Designing a nanobody against a Treponema DUF5348 domain-containing protein

The target was a DUF5348 domain-containing protein from Treponema, with this sequence: MAKETITGQLTFDINSGKFWITEAEEGAPLTSLEFGDTFEVFCNGKWVETGIEITNDDEGNLLFKLKNTNFAGILDGLEVRQEIQKP

The starting binder was a nanobody (VHH), with this sequence: QVQLQESGGGLVQAGGSLRLSCAASGYGFSGFILGWYRQAPGKEREFVAAIDIDGGASYADSVKGRFTISRDNAKNTVYLQMNSLKPEDTAVYYCAALKPIYYRLKAYWGQGTQVTVSS

Backbone model:
């Protein structure tokens, strides 16, 4: 079993309602992310284990958040990686 | 307007099971993230489970392994299967349909269904 680390940018596609890891340079989709998936985000010089969740802001609006971080709301462009099994 | 109607709540003994349903009228669920929240007396509404448009599911730690969220887009219905119920699961359960708008989620809430778990 070969494993592969997919590294790229976190991208939210509003039309499909899906998160993707996309290529940093050209933005091509590499893999999708679902609720329940774990991955890592680069934060303050370190890779932090995370997942997508929903939280509230101070006004009660719901927004996306990365678990174990303070990233919430606009998540596009964050550097992320995930280990996957090669097809 | 999306209108949501929960059903399936009731009184159940500890260790028992219930299945909640939430049906939409007016619009279909196919473009929505769906979720279940609950509120016990004197507490804030808390997250229970969510399911994305592809069926990926996330759960609160307190219900992992006991509750299962699922969706049937053809019937415009989201379900919450609740097994191994405990008295601390007693709450009003709310279904939610969440539509992403820029960086926020617009929530459409149901009216709630009472779940009471007796020891």

The site combined hydrophobic strand residues of the target, including F12, I54, L62, L63 and F64, with loops carrying E34, F35, K67 and I74. At the start, the binder's CDR2 gathered around target F35, and its CDR1 residue I33 lay against target F35 and F64. CDR3 covered the strands, with L105 among target I54, L62, L63 and F64, and reached target G73 and I74 through Y103. Residues are numbered sequentially along each chain, not by an antibody scheme.

All structures and changes in binding described here were computed predictions, and none was measured experimentally. Each mutant was made from the best design so far, called the baseline, and compared with it.

D54G/A57T scored above the starting design and became the baseline. In CDR2, D54 had formed a salt bridge with target K18 but also sat near the like charge of target E34. Glycine gave up both the attraction and the repulsion. T57 kept the backbone hydrogen bond that alanine had made with target F35 and added one with G36. Either charge relief or better backbone pairing could have helped, since the replacements came together.

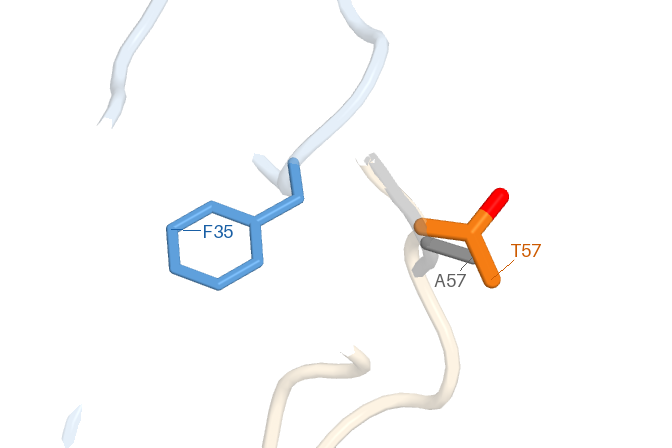
Binder A57T beside target F35, with the old side chain in gray, the new one in orange and the target in blue. In every panel, a dashed line is a polar contact in that particular model; the text follows the consensus of the predictions, so the two can differ.

Y102M scored about level with the baseline and was not kept. This CDR3 tyrosine had only grazed target F12, I14 and I74. Methionine found no lasting contact, and binder Y103 lost its contact with target G73. In this version of the loop, position 102 apparently contributed little.

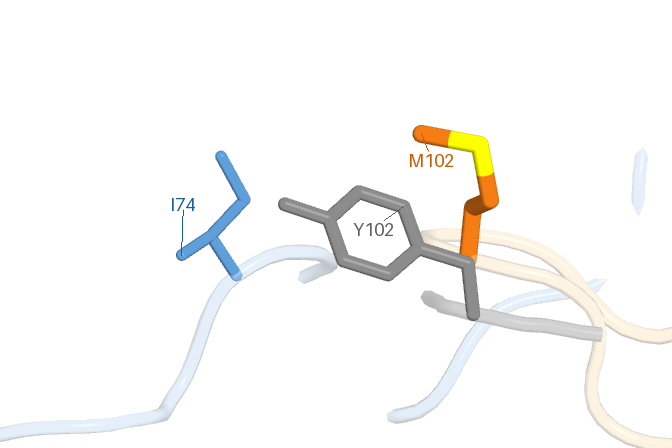
Binder Y102M, shown with target I74.

G54R/G56W/A107D was a far poorer predicted binder and was discarded. The CDR2 glycines had sat at the edge of target E34, with G56 also near target F35, while A107 in CDR3 brushed target L62. The mutant could not be placed reliably on the target, so its contacts were unknown. Large side chains may have crowded CDR2, or aspartate may have been unwelcome beside a leucine.

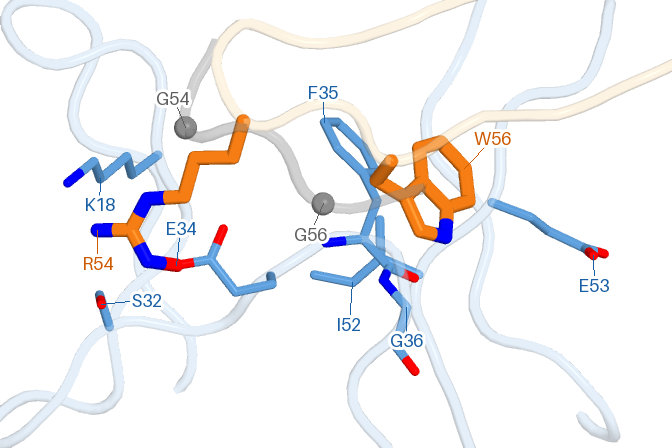
Binder G56W and G54R, with target residues including K18, E34, F35 and E53.

T57Y/L105M fell far below the baseline and was dropped. Binder T57 had paired its backbone with target F35 and G36, and L105 had nestled among target I54, L62, L63 and F64 while hydrogen bonding to the L62 backbone. No trustworthy complex emerged for the mutant. A flexible methionine might fill that hollow less well than a branched leucine, but its effect could not be separated from the tyrosine's.

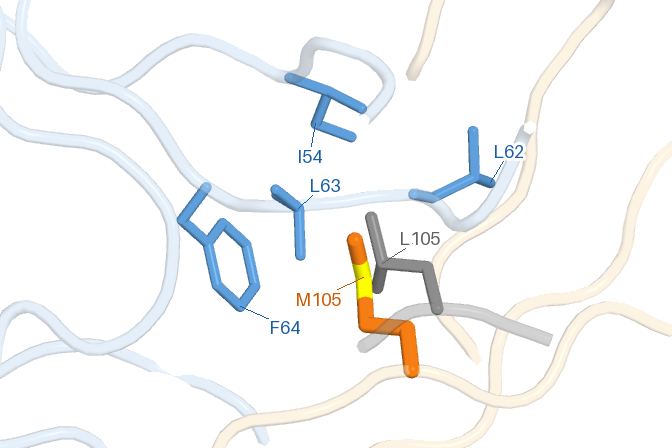
Binder L105M among target I54, L62, L63 and F64.

S58E/R104L gave a better predicted binder, and both replacements were carried forward. In CDR2, E58 still rested against target F35, as serine had, and now formed a salt bridge with target K67. In CDR3, position 104 exchanged an arginine contact with target N61 for a leucine contact with target L63. Both made chemical sense, one pairing opposite charges and the other hydrophobic side chains, although neither was tested alone.

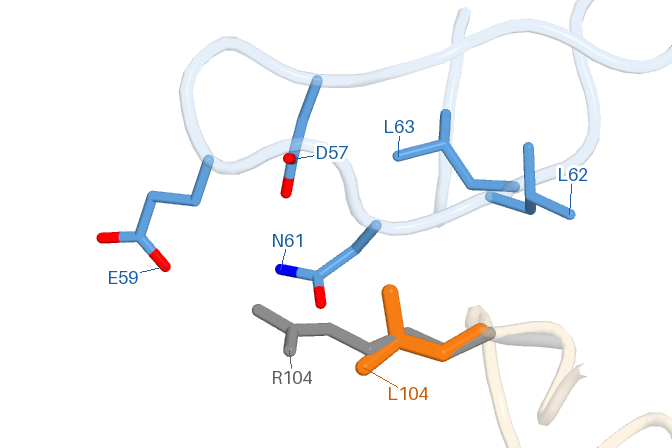
Binder R104L, with target D57, E59, N61, L62 and L63.

K99E made no appreciable difference, so the baseline stood. Neither lysine nor glutamate at this CDR3 position held a contact with the target, which probably explains why a charge reversal was tolerated. Binder framework residue K64 came near the like charge of target K67, without an evident net cost.

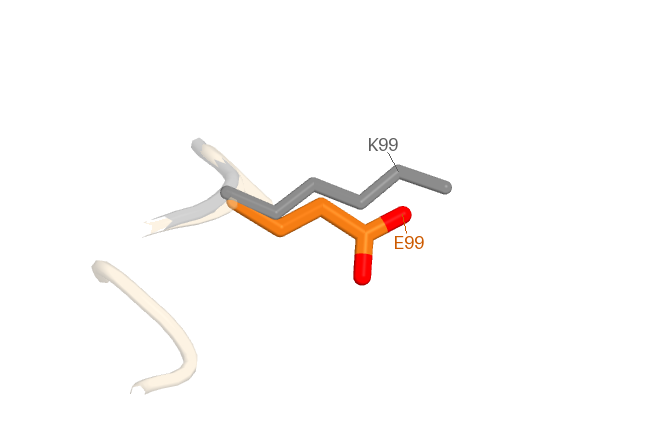
Binder K99E, with no target residue near enough to be drawn.

A107P scored above the baseline and was adopted. Alanine had only brushed target L62, whereas proline packed against it. Because this replacement came alone, the gain belonged to it, even though binder E58 also drew near the negative charge of target E53. The ring plausibly supplied more hydrophobic contact, and its restricted backbone may have steadied this end of CDR3.

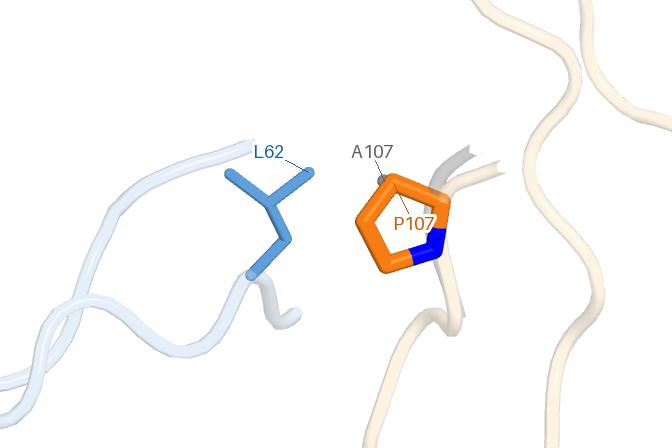
Binder A107P next to target L62.

With G54Y/P107I, the design scored far below the baseline, which was retained. The mutant put a large ring where glycine had skirted target E34 and removed the proline that lay on target L62. Its placement was too uncertain to reveal new contacts. Crowding at binder position 54 would fit the earlier arginine mutant, but both mutants also changed position 107, leaving the cause open.

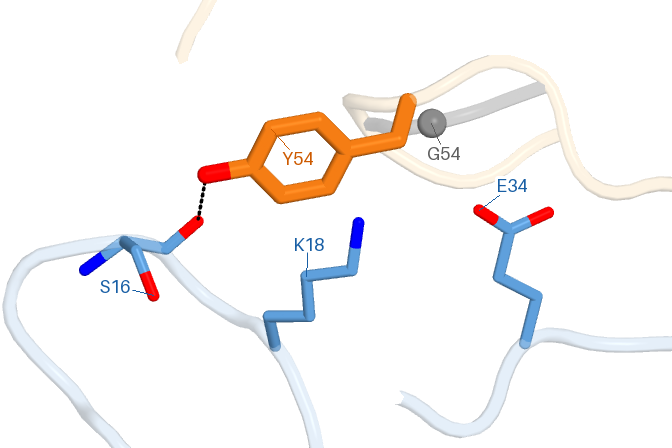
Binder G54Y, with target S16, K18 and E34.

F29I/K99E/Y103P was a better predicted binder and became the baseline. Positions 29 in CDR1 and 99 in CDR3 had no lasting target contact before or after, and P103 lay on target G73 and I74 as tyrosine had. The notable change was next door. Binder Y102 now packed against target F12, F19 and F64, and in this design it also hydrogen bonded to target D76 and to the backbone of L75 and D76. Proline may have shaped the loop so that its neighbor could settle into this aromatic pocket, though this mutant alone could not assign the credit.

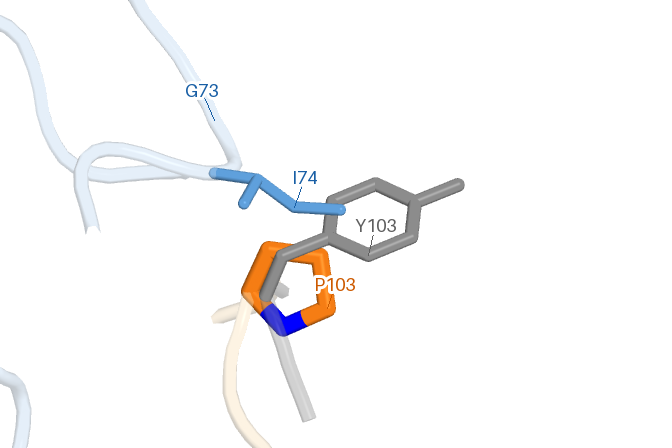
Binder Y103P beside target G73 and I74.

I53G scored below the baseline and was set aside. The CDR2 isoleucine had rested on target G17, and glycine lost that contact. A glycine in the target leaves its backbone exposed, so the binder probably needed a side chain to cover it. A new contact between binder L104 and target N61 did not make up the loss.

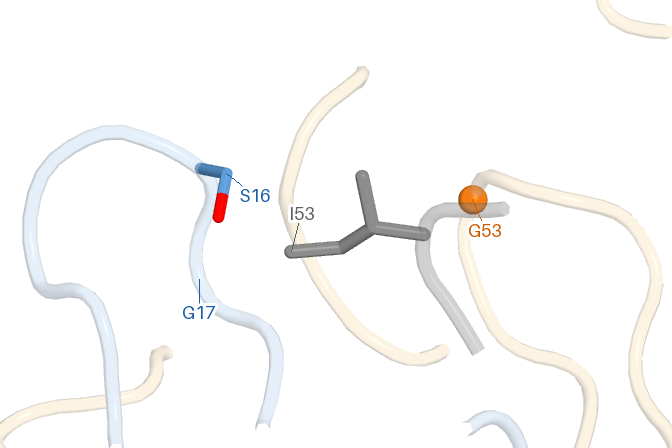
Binder I53G, with target S16 and G17.

P103Q/L105Y proved a far poorer predicted binder and was not retained. It replaced both the proline on target G73 and I74 and the leucine in the hollow around target L62 and F64, and no dependable arrangement of the complex remained. Glutamine may have loosened the loop, while tyrosine may have been too large or polar for the hollow.

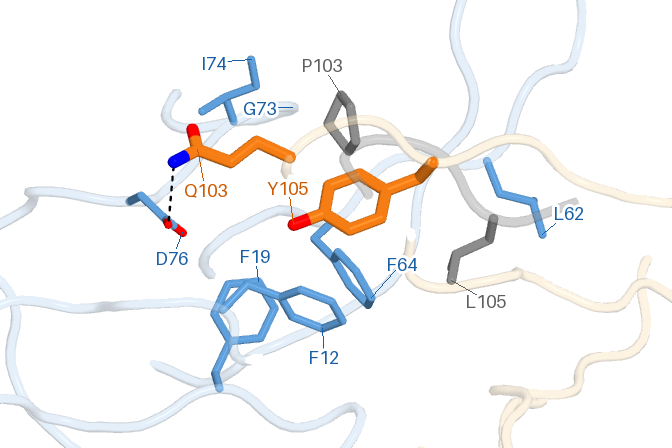
Binder P103Q and L105Y, with target residues including F12, L62, F64, G73 and I74.

E58Y/P103I also scored far below the baseline and was rejected. Tyrosine lacked the charge with which E58 had paired with target K67, and isoleucine lacked the backbone constraint of the proline on target G73 and I74. Either loss could have mattered, but the modelled complex was too uncertain to show what the new residues did.

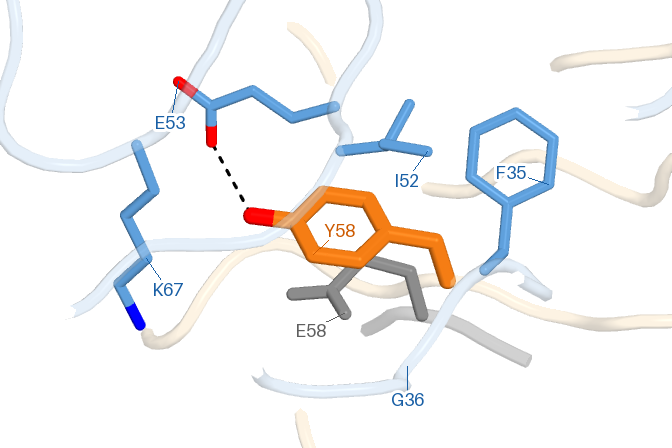
Binder E58Y, with target F35, G36, I52, E53 and K67.

I33R produced a far poorer predicted binder, so isoleucine stayed. Arginine still lay against target F35 and F64 and even added a hydrogen bond to the backbone of target G17, so the contacts alone did not explain the drop. A likely reason was the cost of burying a charged group in a hydrophobic part of the interface without an acidic partner.

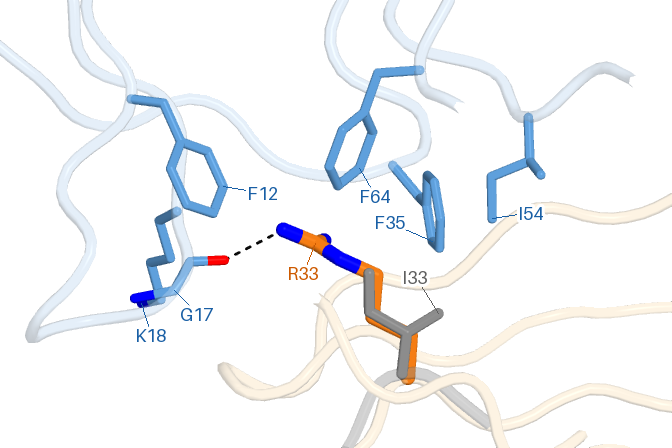
Binder I33R, with target residues including G17, F35 and F64.

T57R scored on a par with the baseline and was not taken forward. Arginine preserved threonine's backbone hydrogen bonds with target F35 and G36. This position worked through its main chain, which probably let it accept a very different side chain.

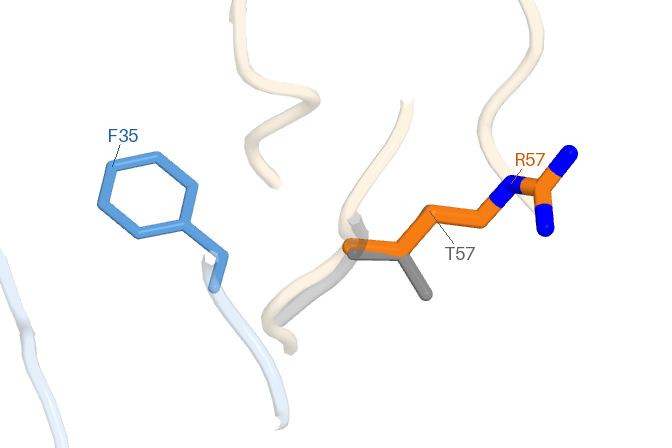
Binder T57R beside target F35.

G54D/Y102I was a poorer predicted binder and left the baseline unchanged. Aspartate restored the salt bridge with target K18, along with the like-charge approach to target E34. I102 still touched target F12 and F64 but lost the tyrosine's packing against F19 and D76 and its hydrogen bonds to L75 and D76. An incompletely filled pocket and renewed repulsion were both plausible costs.

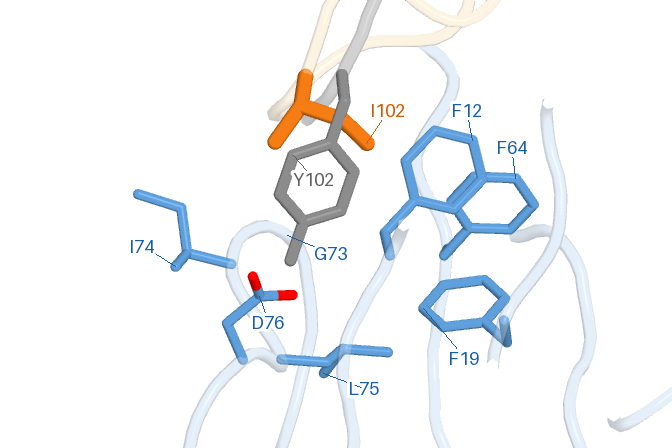
Binder Y102I, with target residues including F12, F19, F64, L75 and D76.

P103M scored far below the baseline and was discarded. Methionine kept contact with target I74 but not G73, and binder Y102 lost its packing against target F12, F19 and F64. This single replacement showed that the proline mattered. Y102 had also been outside the pocket when position 103 was tyrosine, which supported the inference that proline acted by positioning its neighbor.

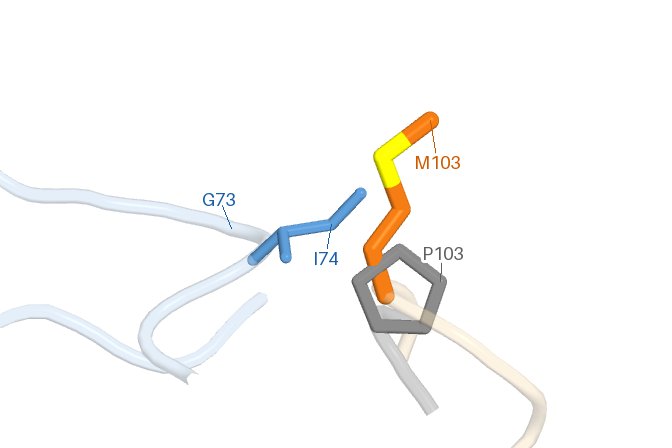
Binder P103M, with target G73 and I74.

E58D/Y102F came in below the baseline and was not kept. D58 preserved the contact with target F35 and the salt bridge with K67, but sat near the like charge of target E53. F102 lost the tyrosine's hydrogen bonds and aromatic partners and lay against target I74 instead. This suggested that the hydroxyl helped hold the ring in its pocket, although the shorter acid may have shared the blame.

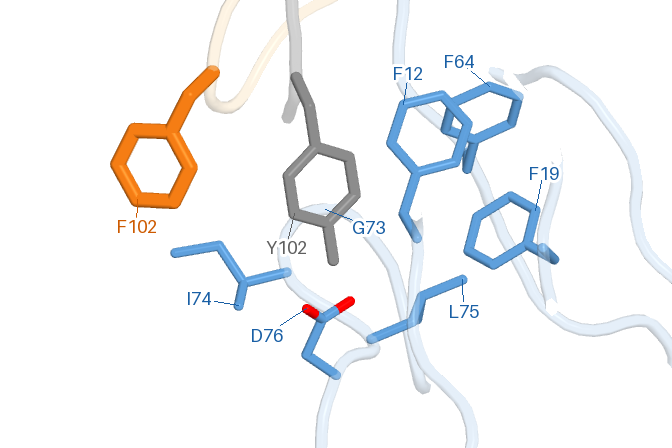
Binder Y102F, with target residues including F12, F19, F64, I74 and D76.

The best design overall carried F29I/D54G/A57T/S58E/K99E/Y103P/R104L/A107P. It scored far above the starting nanobody, and its interface was predicted with confidence.

Its sequence was: QVQLQESGGGLVQAGGSLRLSCAASGYGISGFILGWYRQAPGKEREFVAAIDIGGGTEYADSVKGRFTISRDNAKNTVYLQMNSLKPEDTAVYYCAALEPIYPLLKPYWGQGTQVTVSS

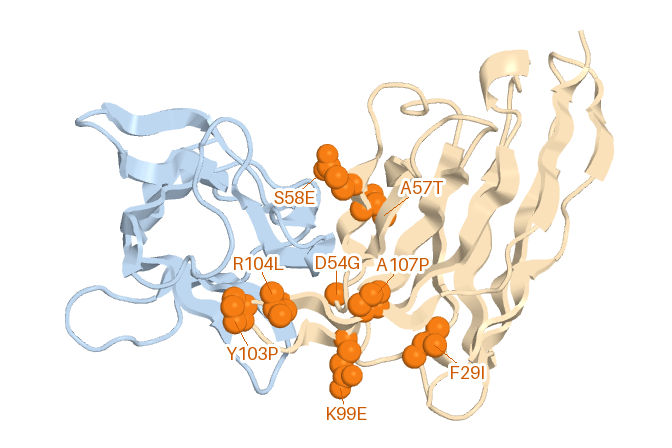
The whole final complex, with the target in pale blue, the binder in pale orange and the side chains that differ from the start as orange spheres.

Taken together, the predictions favored a binder whose CDR3 covered the target's hydrophobic strands with a well-defined loop. Tyrosine at 102 supplied a ring for target F12, F19 and F64 and hydrogen bonds for L75 and D76, apparently held in place by proline at 103. Leucines at 104 and 105 and proline at 107 covered the target surface around L62 and L63. In CDR1 and CDR2, the favored binder had a hydrophobic I33 against target F35 and F64, an I53 side chain over target G17, backbone pairing from position 57 to target F35 and G36, and glutamate at 58 facing target K67.

The predictions argued most directly against arginine at binder position 33, glycine at 53 and methionine in place of P103. They also disfavored bulky residues at 54 and 56, substitutes for L105, and removal of Y102 once it was seated, though that evidence came from combined replacements. Charge changes were tolerated at binder positions 57 and 99, where the side chains had little to do with the target.